# A minibinder against a DUF2262 protein, side chain by side chain

Our target was a DUF2262 domain-containing protein from the cyanobacterial order Nostocales, or possibly just one domain of it.

Here is the target sequence: MSKKTIKNEVLGELVWDSDLDCWSSKVEITPGNIVNLSVDIEDVETSAVIERASHSFTRIQKQEVNLRRCAANQLLDLYNHTWNDGDEIDCPTFMKLIKLEEVHFNSNGSANLYYDDGDLFWGHTIILSIDCDGAFKDANIAG

And here is the starting design, a 78-residue minibinder: MNPRVREFKRELREFYKYVKREFGPEELLEVSPFADKILEELPENDEDPERLGEIIEEAEEEMERLLREMEKRRRRRR

Structure prediction before any mutation:
């Protein structure tokens, strides 16, 4: 079957994934960091959803360091008090250890960001929620 | 931190890394409640060496059981 693709200046070459009902691509979000990217459409006009995702991606790109700081503000104490098997770490160390791997956009432009945990939480994924205005909502570990 | 607790947390960490590497992230999520339970129990028994030993032994047995179940599921997949 023919593949559906959309080329986008911000989000790269989006390929339709019929199993997950989303558009997907690989894109460099920050220097040296290529992420997997997906966009849900959900019965909303495709070009409008992709435009929203493009704006949201750009906001995330500009504030990625601050998003990692927000994640540390919510999760560092959990690490140091519960998951830690050695010495405590500080916020800059927490931020250096986690790495953004995947961004998923909902049709309204809100997003979930999936970070590799740098072994802080034994291989669980750190998931950040970003609202449609680009504001950080919350960080959790999957599981 | 009690040295026995520290060492066992390192064992748990290595178990979870092994699960993710060998069986994938879906199996890692299936065993996450086990970590939650153990991480809750260990501090409660830090000053009771006999009870701490029982918790660790039971957890190690459970880790072995979980690995056997994951291996069975892997063998059945096509």
């Amino acid at each position: 079957m023919s593949k559906k693709t959309i080329k986008n200046e911000v989000l790269g070459e989006l390929v339709w994934d019929s199993d997950l009902d989303c558009w997907s691509s690989k894109v460099e979000i920050t220097p040296g960091n290529i992420v997997n990217l997906s966009v849900d459409i959900e019965d909303v006009e495709t070009s409008a959803v992709i435009e929203r995702a493009s704006h949201s991606f750009t906001r995330i790109q500009k504030q990625e360091v601050n998003l990692r700081r927000c994640a540390a503000n919510q999760l560092l104490d959990l690490y140091n008090h519960t998951w830690n098997d050695g010495d405590e770490i500080d916020c800059p160390t927490f931020m250096k250890l986690i790495k953004l791997e995947e961004v998923h956009f909902n049709s309204n432009g809100s997003a979930n960001l999936y970070y590799d945990d740098g072994d802080l939480f034994w291989g669980h994924t750190i998931i950040l929620s970003i609202d449609c205005d680009g504001a950080f909502k919350d960080a959790n570990i999957a599981g | 931190m009690n040295p026995r607790v520290r060492e066992f947390k390192r064992e748990l960490r290595e178990f979870y890394k092994y699960v993710k590497r060998e069986f994938g992230p879906e199996e890692l999520l299936e065993v996450s409640p086990f970590a939650d339970k153990i991480l809750e129990e260990l501090p409660e028994n830090d000053e009771d060496p006999e009870r701490l030993g029982e918790i660790i032994e039971e957890a190690e047995e459970e880790m072995e059981r979980l690995l056997r179940e994951m291996e069975k599921r892997r063998r059945r997949r096509r």

The site on the target was mostly loop. T82 and W83 ended a helix that ran into N84, D85 and G86, while another loop presented D119, W122, G123 and H124, with G143 nearby. The binder laid two helices across this surface. As we go, residues numbered above 80 are the target's, and the rest are the binder's.

Every structure and every verdict on binding here was computed, not measured. Each variant was made from the best design so far, the current lead, and compared with it.

## The two helices facing W122 and T82

Let's begin on helix 2 with A35V, where the alanine rested against the target's W122. What A35V did, basically, was boost predicted binding, and it became the current lead. The valine only grazed W122, but R13 gained a salt bridge to D119 and M1 reached N84, while K17, K20 and L28 lost some packing. Perhaps the larger side chain helped by reseating the helices.

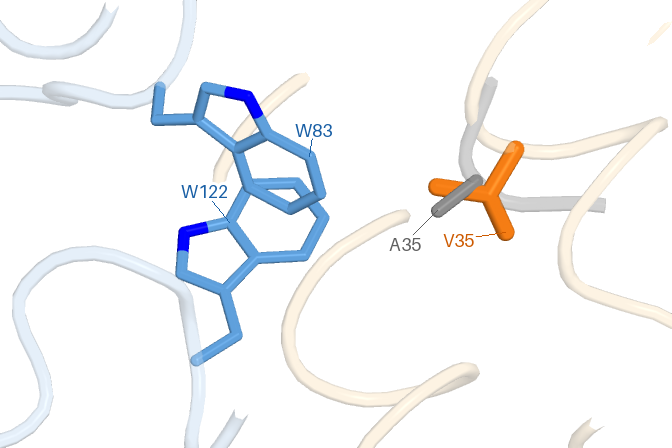
A35V near W83 and W122, with the old side chain in gray, the new one in orange and target residues in blue. Each close-up shows one of several predicted models, with close polar atoms joined by dashes; only those that persist from model to model count as bonds in the text.

On helix 1, R6E+K20R changed an arginine lying against D85 and a lysine hydrogen-bonded to the G123 backbone. When we introduced the pair, what we saw was looser predicted binding. E6 still touched D85, and R20 even added a backbone bond to W122. An acid beside an aspartate may have been the problem, though the mutations were not separated.

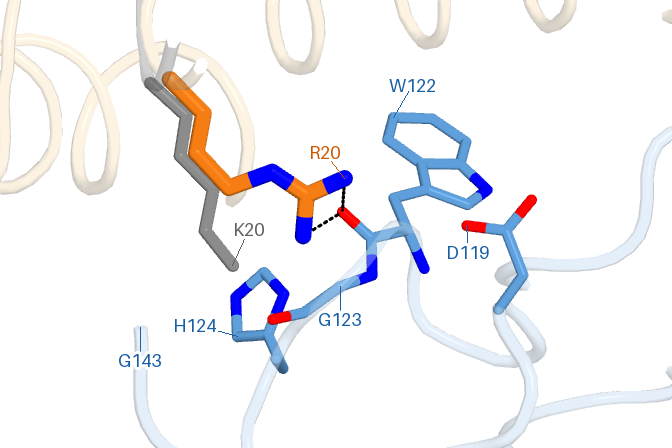
K20R, with the target's D119, W122, G123 and H124.

P43V replaced a helix 2 proline that had no lasting contact with the target. Modelled in the complex, this variant was seemingly a stronger binder, so the current lead now carried A35V+P43V. The valine settled against T82, and K9 against D85. A small nonpolar group suits threonine's methyl, and removing proline may also have steadied the helix.

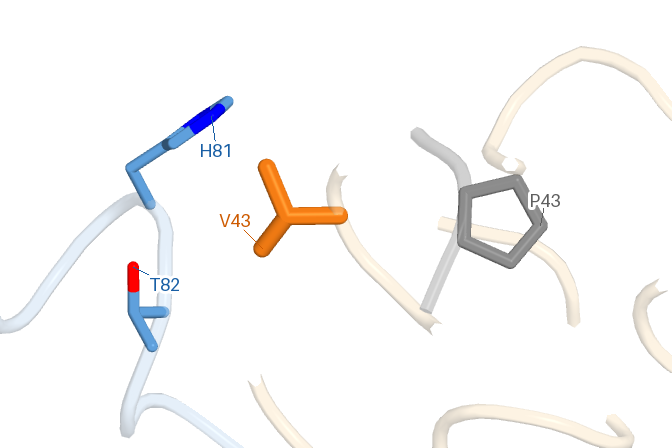
P43V beside the target's H81 and T82.

K17N+V43M changed that valine on T82, along with a helix 1 lysine salt-bridged to D119. What this did was sharply reduce predicted binding. N17 merely brushed W122, and M43 hardly reached T82. Losing the charge pair, the snug fit or both could explain it.

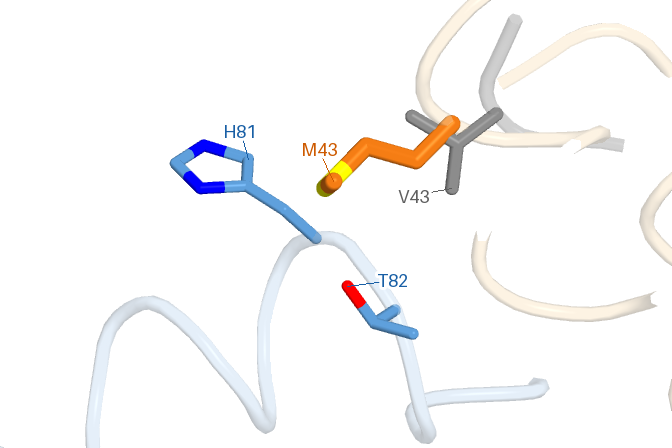
V43M beside the target's H81 and T82.

## Helix 1 along the aspartates and W122

Now take R13L+V43L. R13 bridged to D85 and D119 while lying against W122, and V43 touched T82. With these mutations in, we saw far looser predicted binding. The binder could not be placed reliably, so there were no new contacts to read, but leucine could not have replaced arginine's charge.

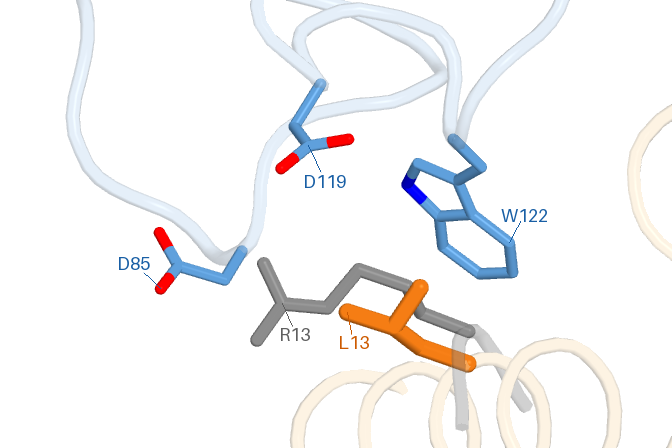
R13L, with the target's D85, D119 and W122.

R6N+L12K altered R6, by now bonded to the G86 backbone, and L12, which leaned on W122. In the model this was seemingly a much weaker binder, with no dependable placement. One plausible cost was putting a charge where leucine had covered an aromatic ring.

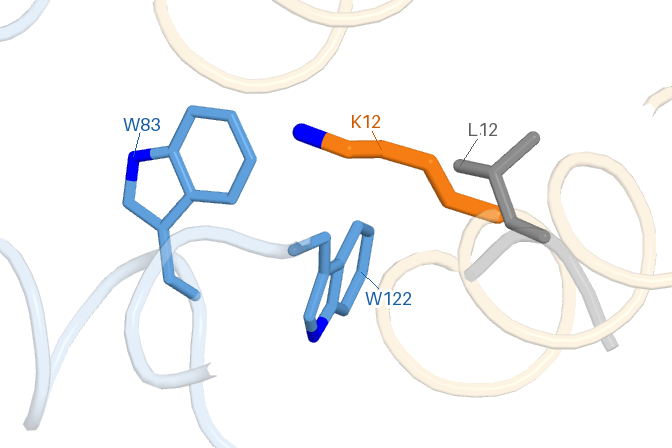
L12K near the target's W83 and W122.

R13W+K20L replaced the arginine between the aspartates and the lysine bonded to G123. Basically, it cut predicted binding severely. The complex was again uncertain, though removing positive charges opposite an acidic patch probably hurt.

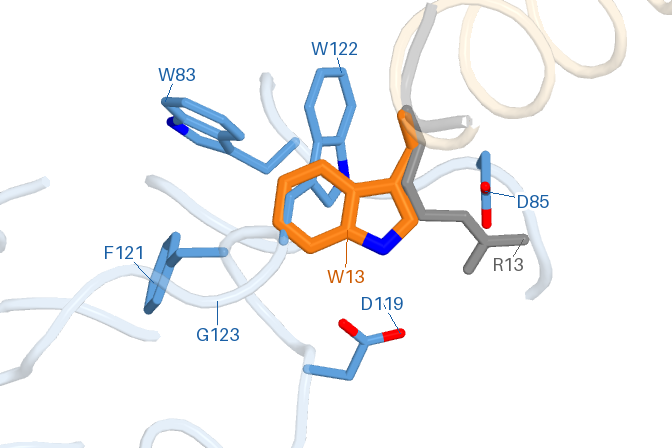
R13W, laid onto the earlier design's pose, among target residues including D85, D119 and W122.

Y16V came alone, at a tyrosine that spanned W122 and H124. When we introduced it, we saw much looser computed binding. Valine kept W122 but lost H124, and K9 and R10 let go of D85. New contacts from helix 2 did not compensate, which suggests that the ring's reach mattered.

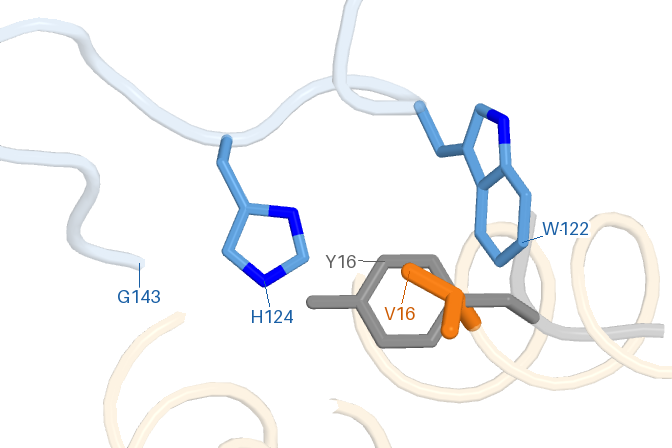
Y16V, with the target's W122, H124 and G143.

R10L+K20Y swapped side chains that hydrogen-bonded to the target's backbone, at D85 and G123 respectively. The modelled variant looked a far weaker binder. Neither newcomer held a steady contact, and R13 lost its bridge to D85. Exposed loop carbonyls probably suited the long, flexible donors better.

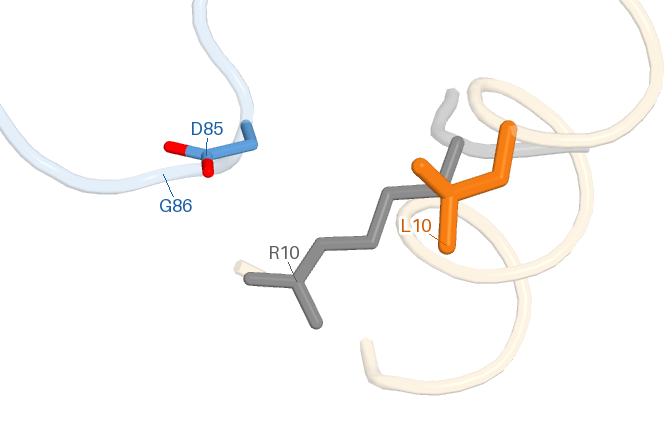
R10L beside the target's D85 and G86.

R13K+L28H changed the arginine touching D85, D119 and W122, plus a helix 2 leucine that skimmed G143. What it did was greatly reduce predicted binding. K13 kept D119 and W122 but not D85, R10 also left D85, and H28 pressed against G143. This pair alone could not tell us which mutation was responsible.

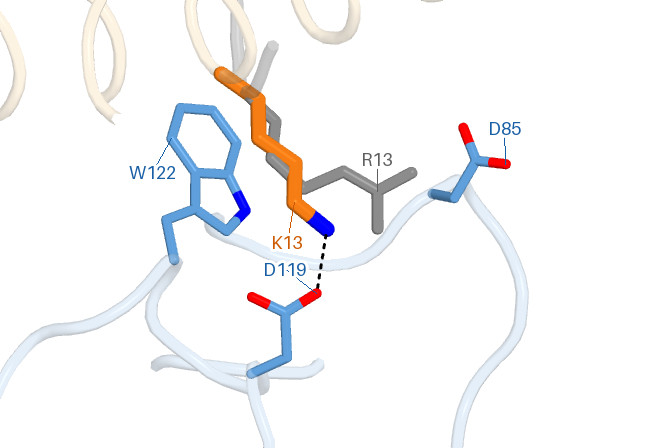
R13K, with the target's D85, D119 and W122.

L12Y+R13Y put tyrosines at neighbouring positions that both touched W122, the second also pairing with the aspartates. Here we saw far looser predicted binding, and no trustworthy arrangement of the complex. Crowding around W122 and the lost charge were both possible causes.

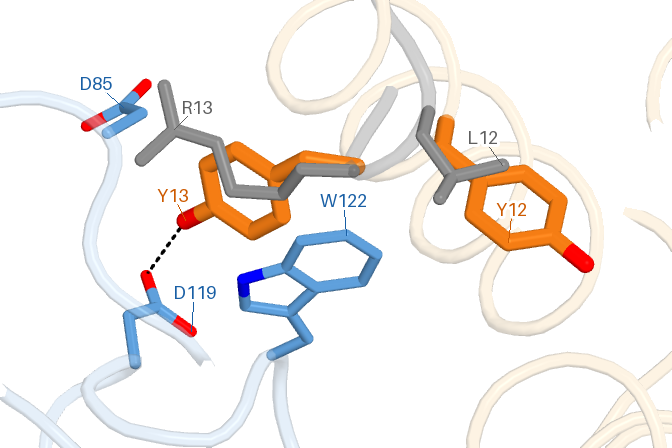
L12Y+R13Y near the target's D85, D119 and W122.

R6P removed the arginine that lay on G86 and bonded to its backbone. Modelled with the target, it was seemingly a weaker binder. Proline only brushed D85, although R10 gained a salt bridge there. Proline cannot donate the lost hydrogen bond, and it may have disturbed helix 1.

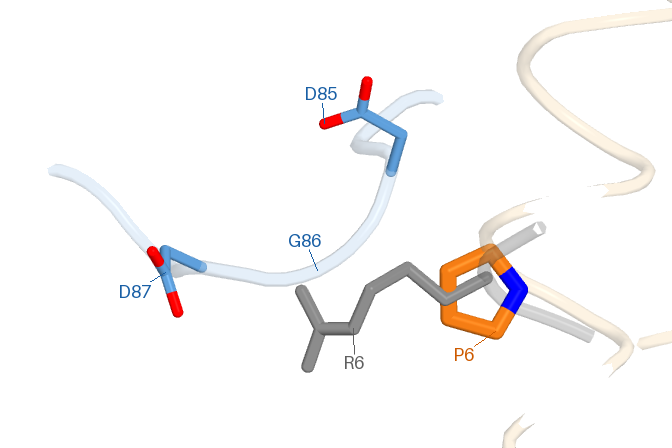
R6P beside the target's D85, G86 and D87.

The current lead was still A35V+P43V when R13K+E41L changed the bridging arginine and a helix 2 glutamate with no steady target contact. What this pair did was boost predicted binding, and both mutations were carried forward. K13 held D119 and W122, R10 formed a salt bridge with D85, and Y16 hydrogen-bonded to H124. So lysine was acceptable at 13, and the earlier drop probably involved L28H. L41 stayed off the target, so the contacts did not explain its part.

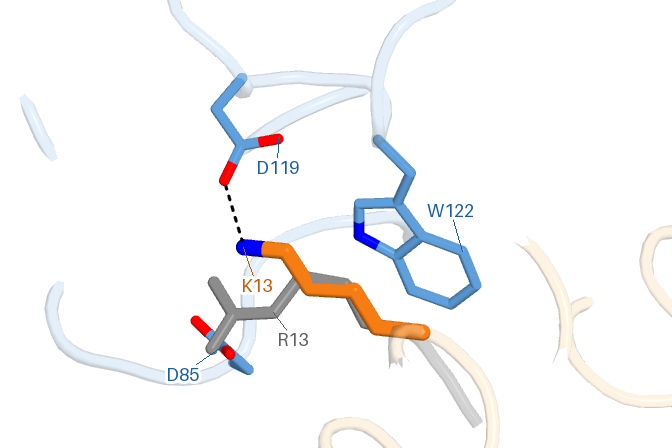
R13K among the target's D85, D119 and W122.

## Around T82, W83 and H124

On helix 2, V31A+D36Q changed a valine with no regular target contact and an aspartate that grazed W83. When we introduced them, we saw tighter predicted binding, and both joined the current lead. Q36 lay against W83 and S32 bonded to H124, while A31 made no steady contact and R10 left D85. A longer, neutral side chain plausibly suited the tryptophan better, although V31A may have contributed.

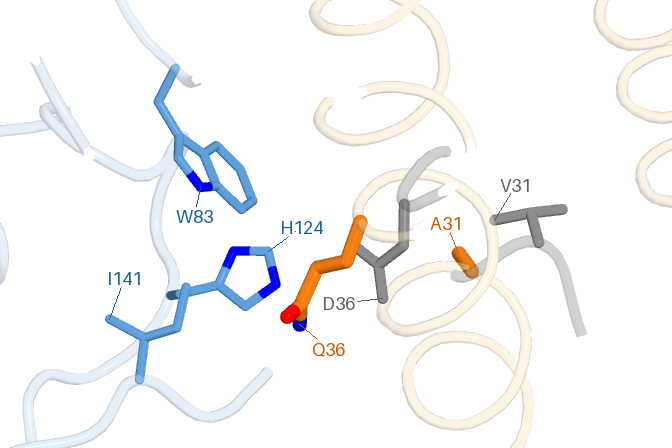
V31A+D36Q, with the target's W83, H124 and I141.

L39V shortened a leucine nestled among T82, W83 and W122. In the modelled complex it was seemingly no different as a binder, and the current lead stood. Valine reached the same residues, so a smaller hydrophobic group apparently sufficed.

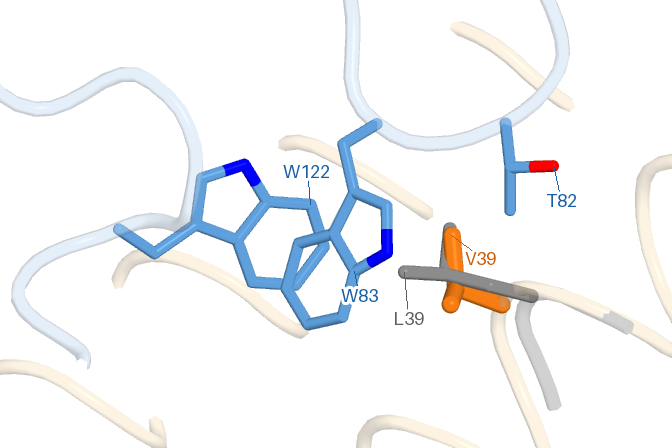
L39V among the target's T82, W83 and W122.

R6A+Y16Q replaced R6, now bonded to the D85 backbone, and the tyrosine that covered W122 and H124 and bonded to the latter. Its effect was to reduce predicted binding steeply. A6 lost touch with the target, and Q16 kept only W122. That echoed Y16V, though losing R6 could have added to the cost.

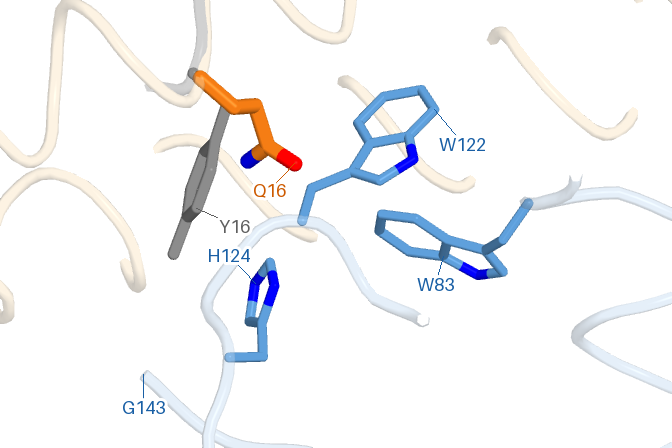
Y16Q, with the target's W83, W122, H124 and G143.

V43S put a small polar residue where valine rested on T82. With it, we saw steady predicted binding, and the current lead kept its valine. Serine only skimmed H81 and T82, so the earlier gain from P43V may have owed more to removing proline than to packing.

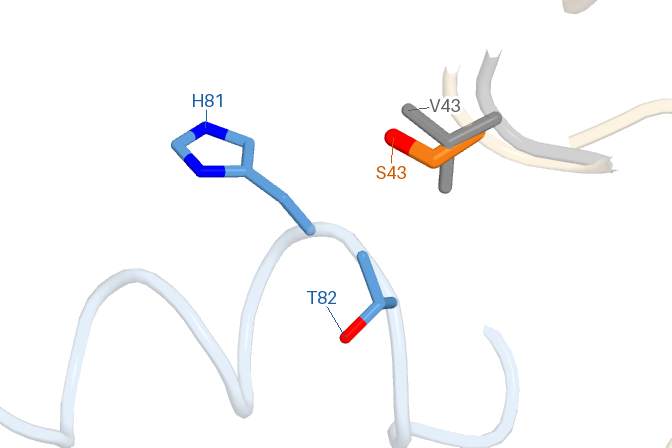
V43S beside the target's H81 and T82.

L12V+Y16A trimmed the leucine on W122 and the tyrosine across W122 and H124. As modelled, this variant appeared a much weaker binder. Both smaller residues still touched W122, but position 16 lost H124, R6 lost its backbone bond and V43 left T82. The missing ring was again a likely cause, though not isolated here.

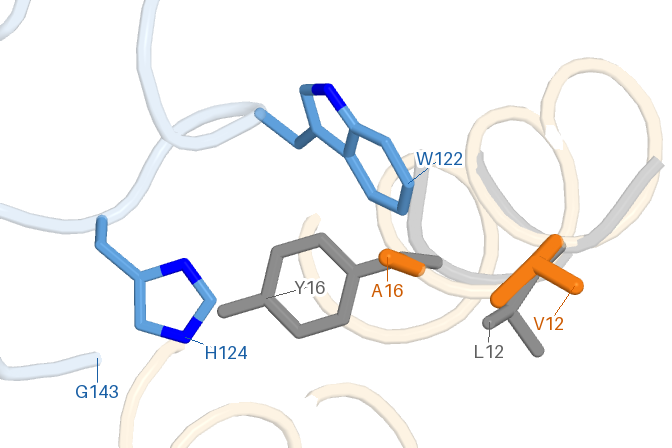
L12V+Y16A, with the target's W122, H124 and G143.

## The interface as a whole

The best design overall was R13K+V31A+A35V+D36Q+E41L+P43V. It was predicted to bind far better than the start, with a confidently modelled interface.

Here is its sequence: MNPRVREFKRELKEFYKYVKREFGPEELLEASPFVQKILELLVENDEDPERLGEIIEEAEEEMERLLREMEKRRRRRR

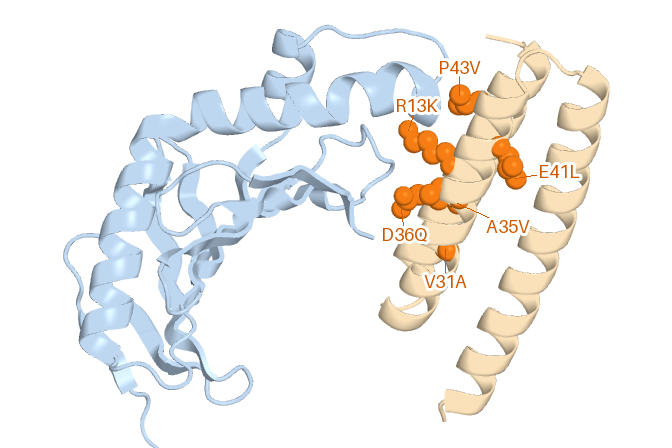
The final complex, with the target in pale blue, the binder in pale orange and side chains that differ from the start as orange spheres.

So what did this target want? On helix 1, the predictions favored covering W122 with leucine at 12 and with a tyrosine at 16 that also reached H124. They favored positive charge facing D119, with lysine or arginine at 13 and lysine at 17. Long hydrogen-bond donors at 6, 9 and 20 held the target's backbone around T82 to G86 and at G123. Much of this rested on paired mutations, with Y16 and R6 tested alone.

On helix 2, they favored valine at 35, leucine or valine at 39, and valine or serine in place of proline at 43. The best design also set a neutral Q36 against W83 and S32 against H124.

And what should we avoid? Predicted binding fell in variants that shrank Y16, removed the charge at 13 or 17, made 12 charged or bulky, or replaced R6 or K20. Overall, the predictions favored well-fitted packing on the target's aromatic rings, bordered by basic side chains reaching its aspartates and loop backbone.